Student: The target is the C-terminal part of PrcB from Giesbergeria anulus: MQETYVIRSDGEWLVAWQKHEPPTYPKTDRPQIDFSKNMVVGLSLGSGSNGCYRLSIQRVVEEEEEVRVEYIHSMAQAGSICTQAIVALTDFVVVNKSEKRVTFSQIGS

The starting binder is a nanobody, numbered sequentially along its chain: EVQLVESGGGLVQPGGSLRLSCAASGFIFVKAYRAWFRQAPGKEREFVAESSFDGVAKYGASVVGRFTMSRDDSKNTVYLQMNSLRAEDTAVYYCAARNFYGGSSRYPYWGQGTLVTVSS

A model of the two together, with the target as the first chain:
Amino acid sequence: MQETYVIRSDGEWLVAWQKHEPPTYPKTDRPQIDFSKNMVVGLSLGSGSNGCYRLSIQRVVEEEEEVRVEYIHSMAQAGSICTQAIVALTDFVVVNKSEKRVTFSQIGS
Amino acid sequence: EVQLVESGGGLVQPGGSLRLSCAASGFIFVKAYRAWFRQAPGKEREFVAESSFDGVAKYGASVVGRFTMSRDDSKNTVYLQMNSLRAEDTAVYYCAARNFYGGSSRYPYWGQGTLVTVSS
Repeated sequence: MQETYVIRSDGEWLVAWQKHEPPTYPKTDRPQIDFSKNMVVGLSLGSGSNGCYRLSIQRVVEEEEEVRVEYIHSMAQAGSICTQAIVALTDFVVVNKSEKRVTFSQIGS
Repeated sequence: EVQLVESGGGLVQPGGSLRLSCAASGFIFVKAYRAWFRQAPGKEREFVAESSFDGVAKYGASVVGRFTMSRDDSKNTVYLQMNSLRAEDTAVYYCAARNFYGGSSRYPYWGQGTLVTVSS
């Protein structure tokens, strides 16, 4: 199941952060973002079965009619050593504010 | 594809100054952590400086007070102003970038490096 985010306000950012808070130690504070100049785009693909699954936004490209978010979703190649932990497949990036529609495209692995 | 290109390295005398630049291409809308690392021959890579996505800088102990990092997001470029250079600053300097999300301090994007030589 895929969730996509185009976050243009702090209220939206708070909700997304609370749902997708990074599993860090010590706990990471929610980054403060100036939404008068910026927006946050992101996606979540749920959970991966081990630490070799990954999701990463690779680039954001502004085109004439849209902002395109390009990401990878991959599993490690055979022979890799993976943790046995379930991982969250979630990523967010900060970009310049845009009123254009935002699209999400998977690229290579 | 994200590409990072360093420039501004060269030969300089002790006590001198250099300004390094690192331009990112392909992404003009992503605000990322930007950093400088260096590696002298036969040594491990050393952290030099980092700018958070909002411009707050921090420095390695060996360079604090002498180096200043800045960023110009309109040009998708970061700079490292290196003053009071010493022989031990001789290294290949690399710029790097990472996303603010995920809590990891690992950097997935790296440039090819620019050589700084501090010699009499």

How does it sit?

Tutor: In CDR1, the binder's F29, V30 and K31 lie against target strands around V60 and V93 to N96, and K31 hydrogen-bonds to N38. F53 in CDR2 touches the target's P31 and I33. In CDR3, N99 hydrogen-bonds to the target's D91, while F100 and Y101 pack between the F92 strand and the helical residues W13 and W17. All structures and binding changes here are computed predictions, not observations.

Student: With that design as the reference, what does Y101->W do?

Tutor: It scores level with the reference and is not kept. Tryptophan retains tyrosine's packing on the target's W17, P22, T90, D91 and F92, and adds W13 and H20. Its hydrogen bond goes to the backbone of T90 instead of H20. The site seems to accept either ring.

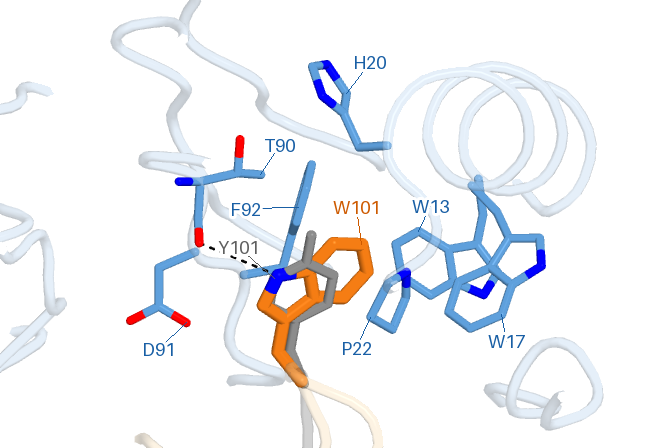
Y101->W near the target's W13, W17 and F92, with the old side chain gray, the new one orange and target residues blue. Dashes in these pictures mark polar contacts in a single prediction; the text counts only contacts that most of the models share.

Student: And Y101->T?

Tutor: That is a poorer predicted binder, with no reliable placement on the target. Threonine is probably too short to span the gap between the target's W17 and F92 as an aromatic ring does.

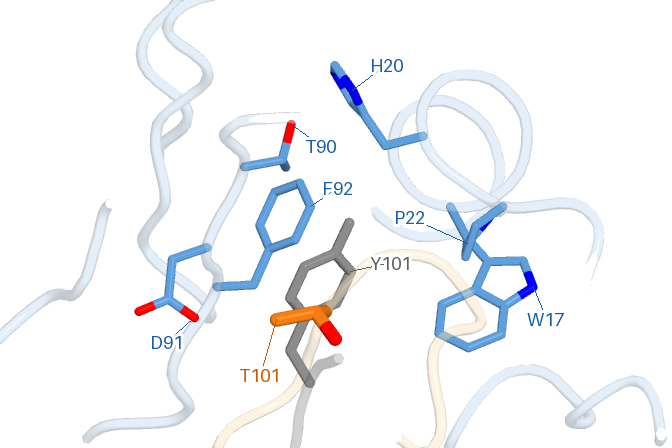
Y101->T with the target's W17, P22 and F92.

Student: What about F29->L + V30->I + Y101->W?

Tutor: This variant outperforms the reference in silico and replaces it. L29 trades the target's V95 and N96 for V60 and V61. I30 keeps V60 and V93 and also reaches R59, while W101 spreads across the aromatic site. Tryptophan alone was neutral, so CDR1 probably contributes, but no mutation can be credited individually.

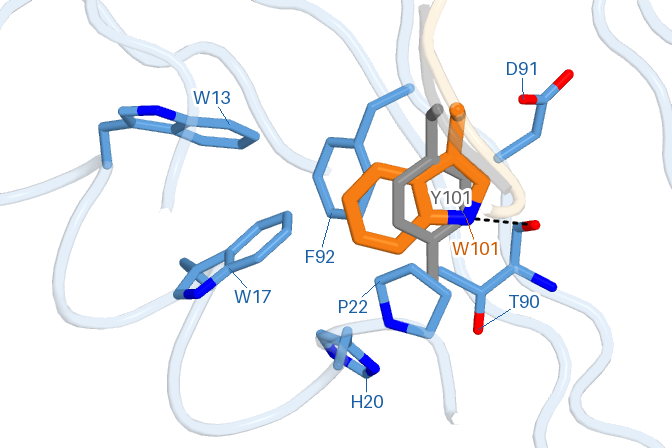
Y101->W among the target's W13, W17, H20 and F92.

Student: What happens with F27->D?

Tutor: The prediction is essentially unchanged, so F27 stays. It had no lasting target contact, whereas aspartate rests against R59 and hydrogen-bonds to the V60 backbone. Such a bond may merely replace one to water.

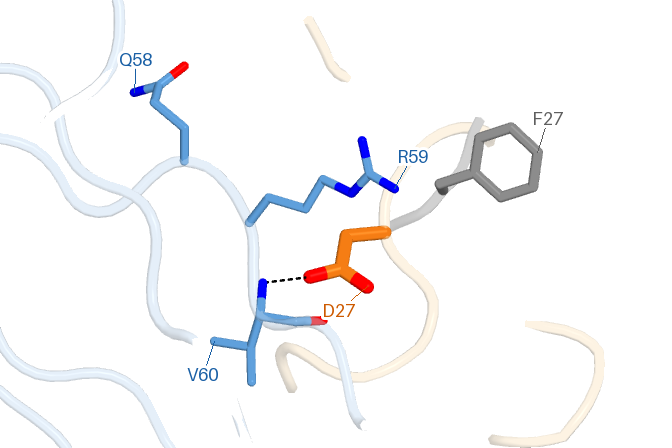
F27->D by the target's R59 and V60, with the old binder laid onto the new pose.

Student: And L29->T + N99->F?

Tutor: It scores about even, and the reference stands. T29 exchanges leucine's packing on the target's V60 to E62 for a hydrogen bond to the V60 backbone. N99 only grazed I57 and V93 in this reference, and phenylalanine finds no steady partner. Neither original side chain looks essential.

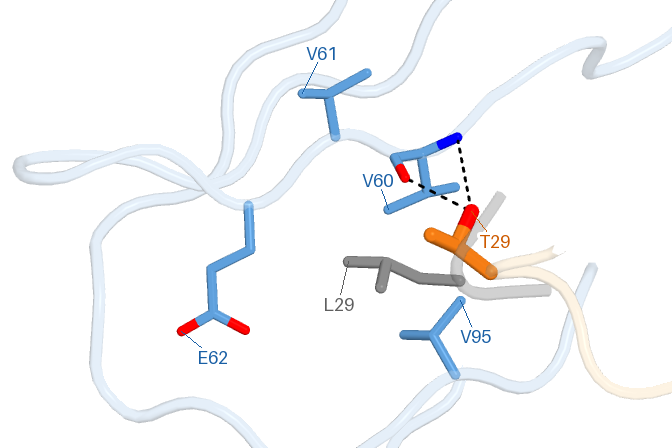
L29->T beside the target's V60, V61 and E62.

Student: How does K31->R + F100->N + G102->L fare?

Tutor: It is computed to be strongly unfavorable, and no dependable pose emerges. K31 had hydrogen-bonded to the target's N38, N96 and V94 backbone, and F100 had packed against W13, P31 and F92 to V94. Polar asparagine seems ill suited to that hydrophobic patch, and leucine adds bulk near the target's P22, but the effects cannot be separated.

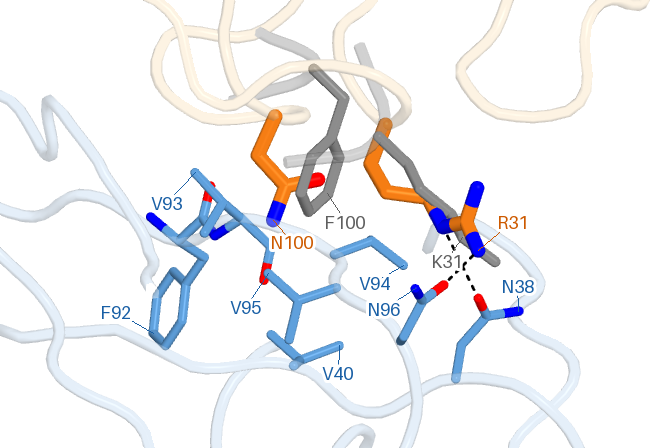
K31->R + F100->N with the target's N38 and F92 to N96.

Student: What about K31->S + F100->L?

Tutor: This one underperforms in silico, again without a trustworthy pose. Serine lacks lysine's reach toward the target's N38 and N96, and leucine is hydrophobic but lacks the broad ring. Either loss could be responsible.

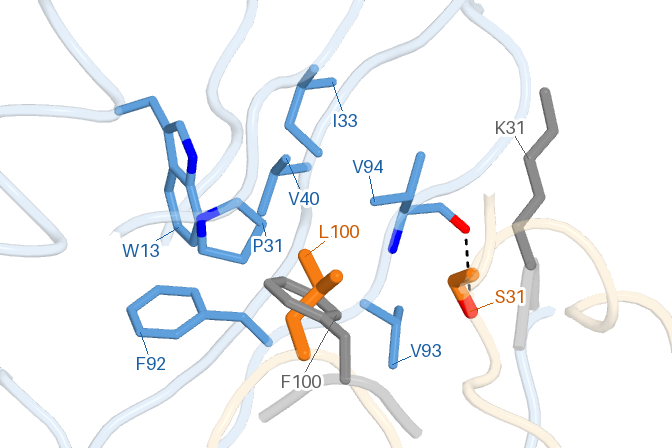
K31->S + F100->L with the target's W13, P31 and F92 to V94.

Student: And L29->I + K31->G + W101->F?

Tutor: It scores below the reference. The pose shifts, and positions 29 and 31 lose steady contact. The binder's I28 now makes the backbone bond to V94 that K31 made, suggesting that CDR1 has slid along the strand. F101 keeps only the target's W17, H20, T90 and F92.

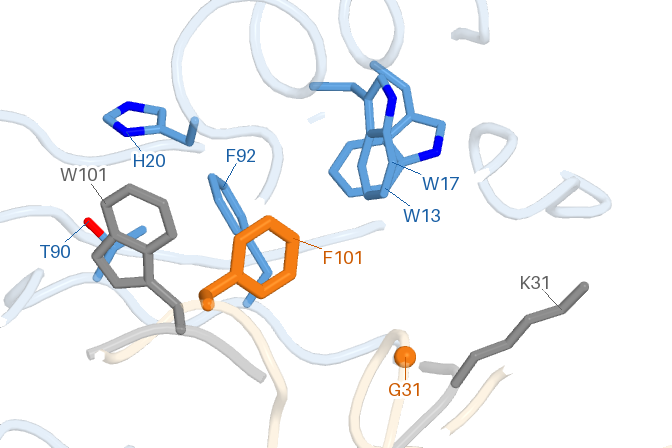
K31->G + W101->F with the target's W13, W17 and F92, the old binder laid onto the new pose.

Student: What does K31->G do alone?

Tutor: It gives a far poorer predicted binder, with no convincing pose, which isolates K31 as important. Glycine cannot supply side-chain bonds to the target's N38 and N96, and its flexibility may loosen the backbone pairing with V94. Why the preceding variant suffers less is unclear.

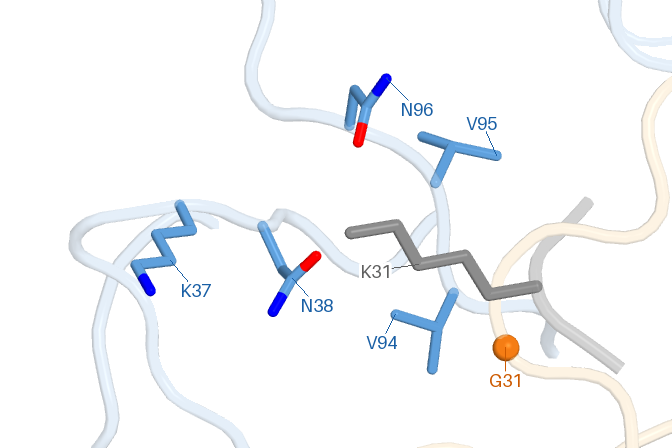
K31->G near the target's N38, V94 and N96, with the variant laid onto the earlier design's pose.

Student: How about F27->K + I28->T?

Tutor: It performs much like the reference in silico and is left behind. K27 only brushes the target's R59 to V61. T28, where isoleucine hardly made contact, packs against R59 and hydrogen-bonds to the V60 backbone. The binder's Y109 also gains a bond to Q58, yet these additions bring no net benefit.

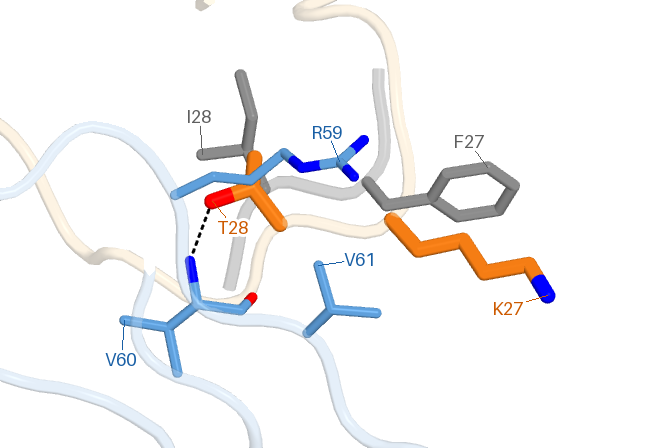
F27->K + I28->T beside the target's R59, V60 and V61.

Student: And Y109->R?

Tutor: That is computed to be neutral, so Y109 remains. Both side chains merely skim the target's Q58, probably too lightly for their chemistry to matter.

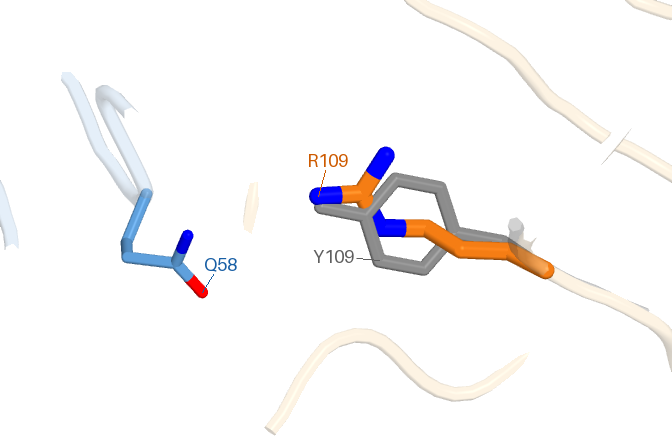
Y109->R next to the target's Q58.

Student: What comes of A32->L + R106->N?

Tutor: It is a better predicted binder and becomes the reference. Neither position touches the target steadily, before or after. Elsewhere, the binder's N99 gains hydrogen bonds to D91 and the F92 backbone. The mutations may help position the loops, but their own contacts do not explain the gain.

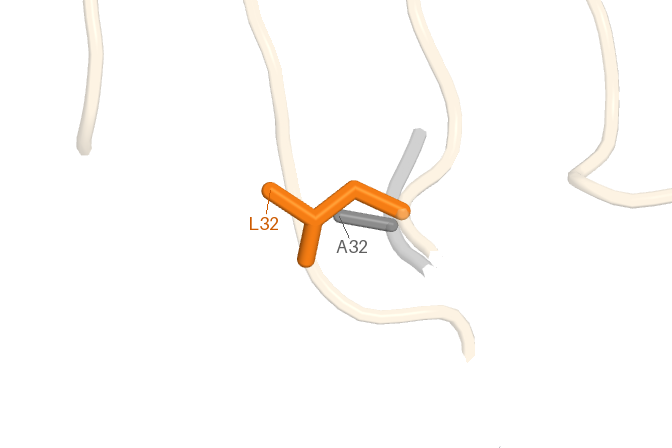
A32->L, with no target residue close enough to be drawn.

Student: What about I30->D?

Tutor: It is computed to be unfavorable. Isoleucine packed against the target's R59, V60 and V93, while aspartate only grazes V94 and V95. A charged group is probably a poor match for those valines, even with R59 nearby.

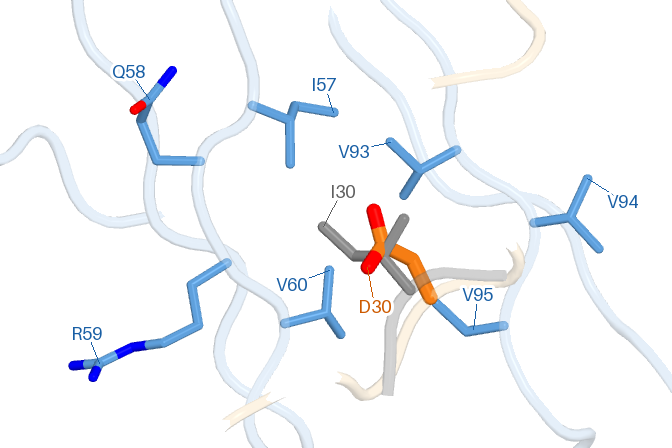
I30->D with the target's R59, V60 and V93 to V95.

Student: And I28->G + F53->T + N99->R?

Tutor: It scores on a par with the reference, which stays. Position 28 remains marginal, and T53 touches the target's V94 as phenylalanine did. R99 swaps the bonds to D91 and F92 for one to the I57 backbone. New contacts from the binder's L29 and D54 may offset any loss.

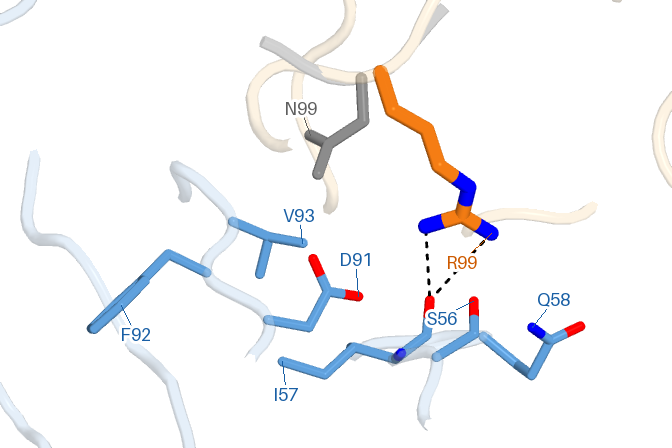
N99->R near the target's I57, D91 and F92.

Student: What does L29->A do?

Tutor: It scores above the reference and is carried forward. Leucine packed against the target's V60 to E62 and V95, whereas alanine makes only glancing contact. Packing therefore does not explain the gain; perhaps a small residue lets CDR1 settle with less strain.

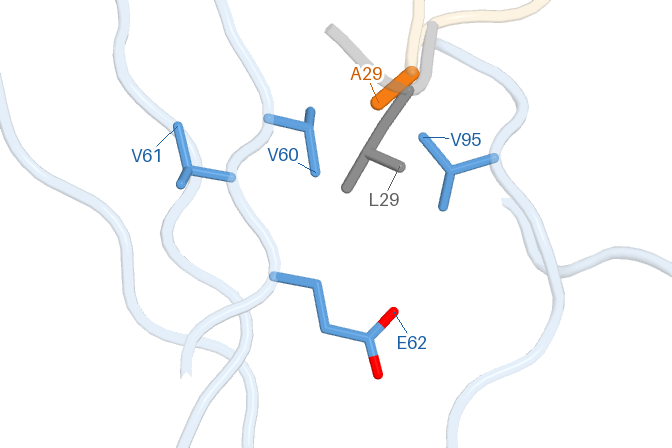
L29->A beside the target's V60, E62 and V95.

Student: How does N99->D + F100->E do?

Tutor: It underperforms badly in silico. D99 loses asparagine's hydrogen bonds and puts a negative charge close to the target's D91. E100 keeps P31 and V94 but loses W13, I33, F92 and V93. Charge repulsion and lost hydrophobic packing are both plausible causes.

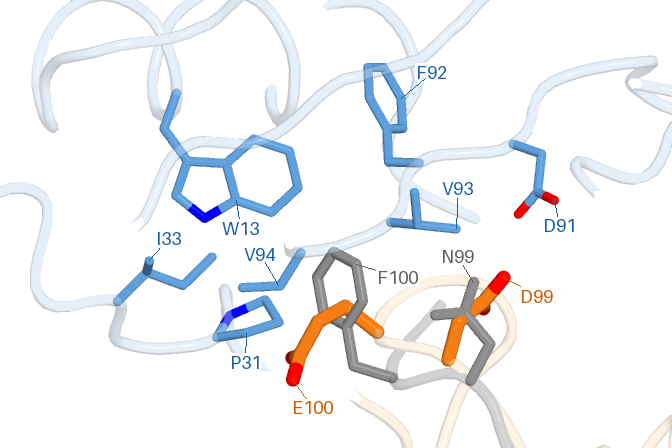
N99->D + F100->E with the target's W13, D91 and F92.

Student: And F53->L?

Tutor: Predicted binding hardly moves, so F53 is retained. Leucine rests on the target's V94 just as phenylalanine does, suggesting that this contact needs no ring.

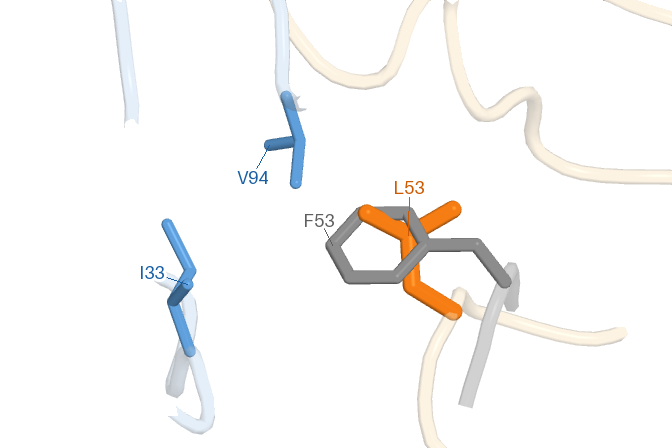
F53->L near the target's I33 and V94.

Student: What about F27->Y?

Tutor: It ties with the reference in silico and is not adopted. F27 by now packs against the target's R59, and tyrosine adds packing and a hydrogen bond at V60. Once more, a bond to that backbone brings no evident gain.

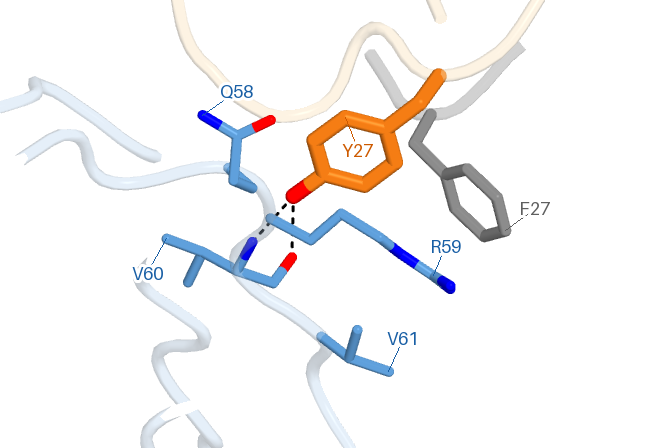
F27->Y beside the target's R59 and V60.

Student: Which design is best overall, and what does this target want?

Tutor: The best carries F29->A + V30->I + A32->L + Y101->W + R106->N. It is a far better predicted binder than the start, with a confidently modelled interface: EVQLVESGGGLVQPGGSLRLSCAASGFIAIKLYRAWFRQAPGKEREFVAESSFDGVAKYGASVVGRFTMSRDDSKNTVYLQMNSLRAEDTAVYYCAARNFWGGSSNYPYWGQGTLVTVSS

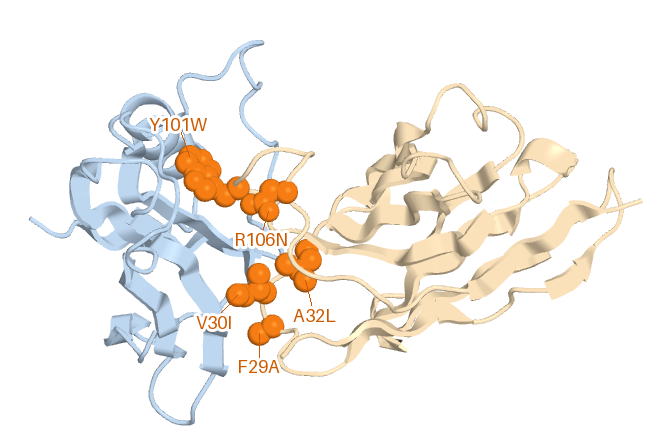
The final complex, with the target pale blue, the binder pale orange and side chains that differ from the start as orange spheres.

Tutor: The predictions favor an interface carried by binder positions 30, 31, 100 and 101. Position 30 suits a hydrophobic side chain such as isoleucine against the target's V60 and V93. Lysine at 31 reaches N38 and N96 while its backbone pairs with V94. Phenylalanine at 100 covers the patch around W13 and F92, though it is never mutated alone. Position 101 wants a large aromatic, tyrosine or tryptophan, between W17 and F92.

Alanine is preferred over leucine at 29, and L32 with N106 helps as a pair, while 27, 28, 53 and 109 are tolerant. The predictions argue against aspartate at 30, glycine at 31, a small residue like threonine at 101, and paired acidic residues at 99 and 100 beside the target's D91.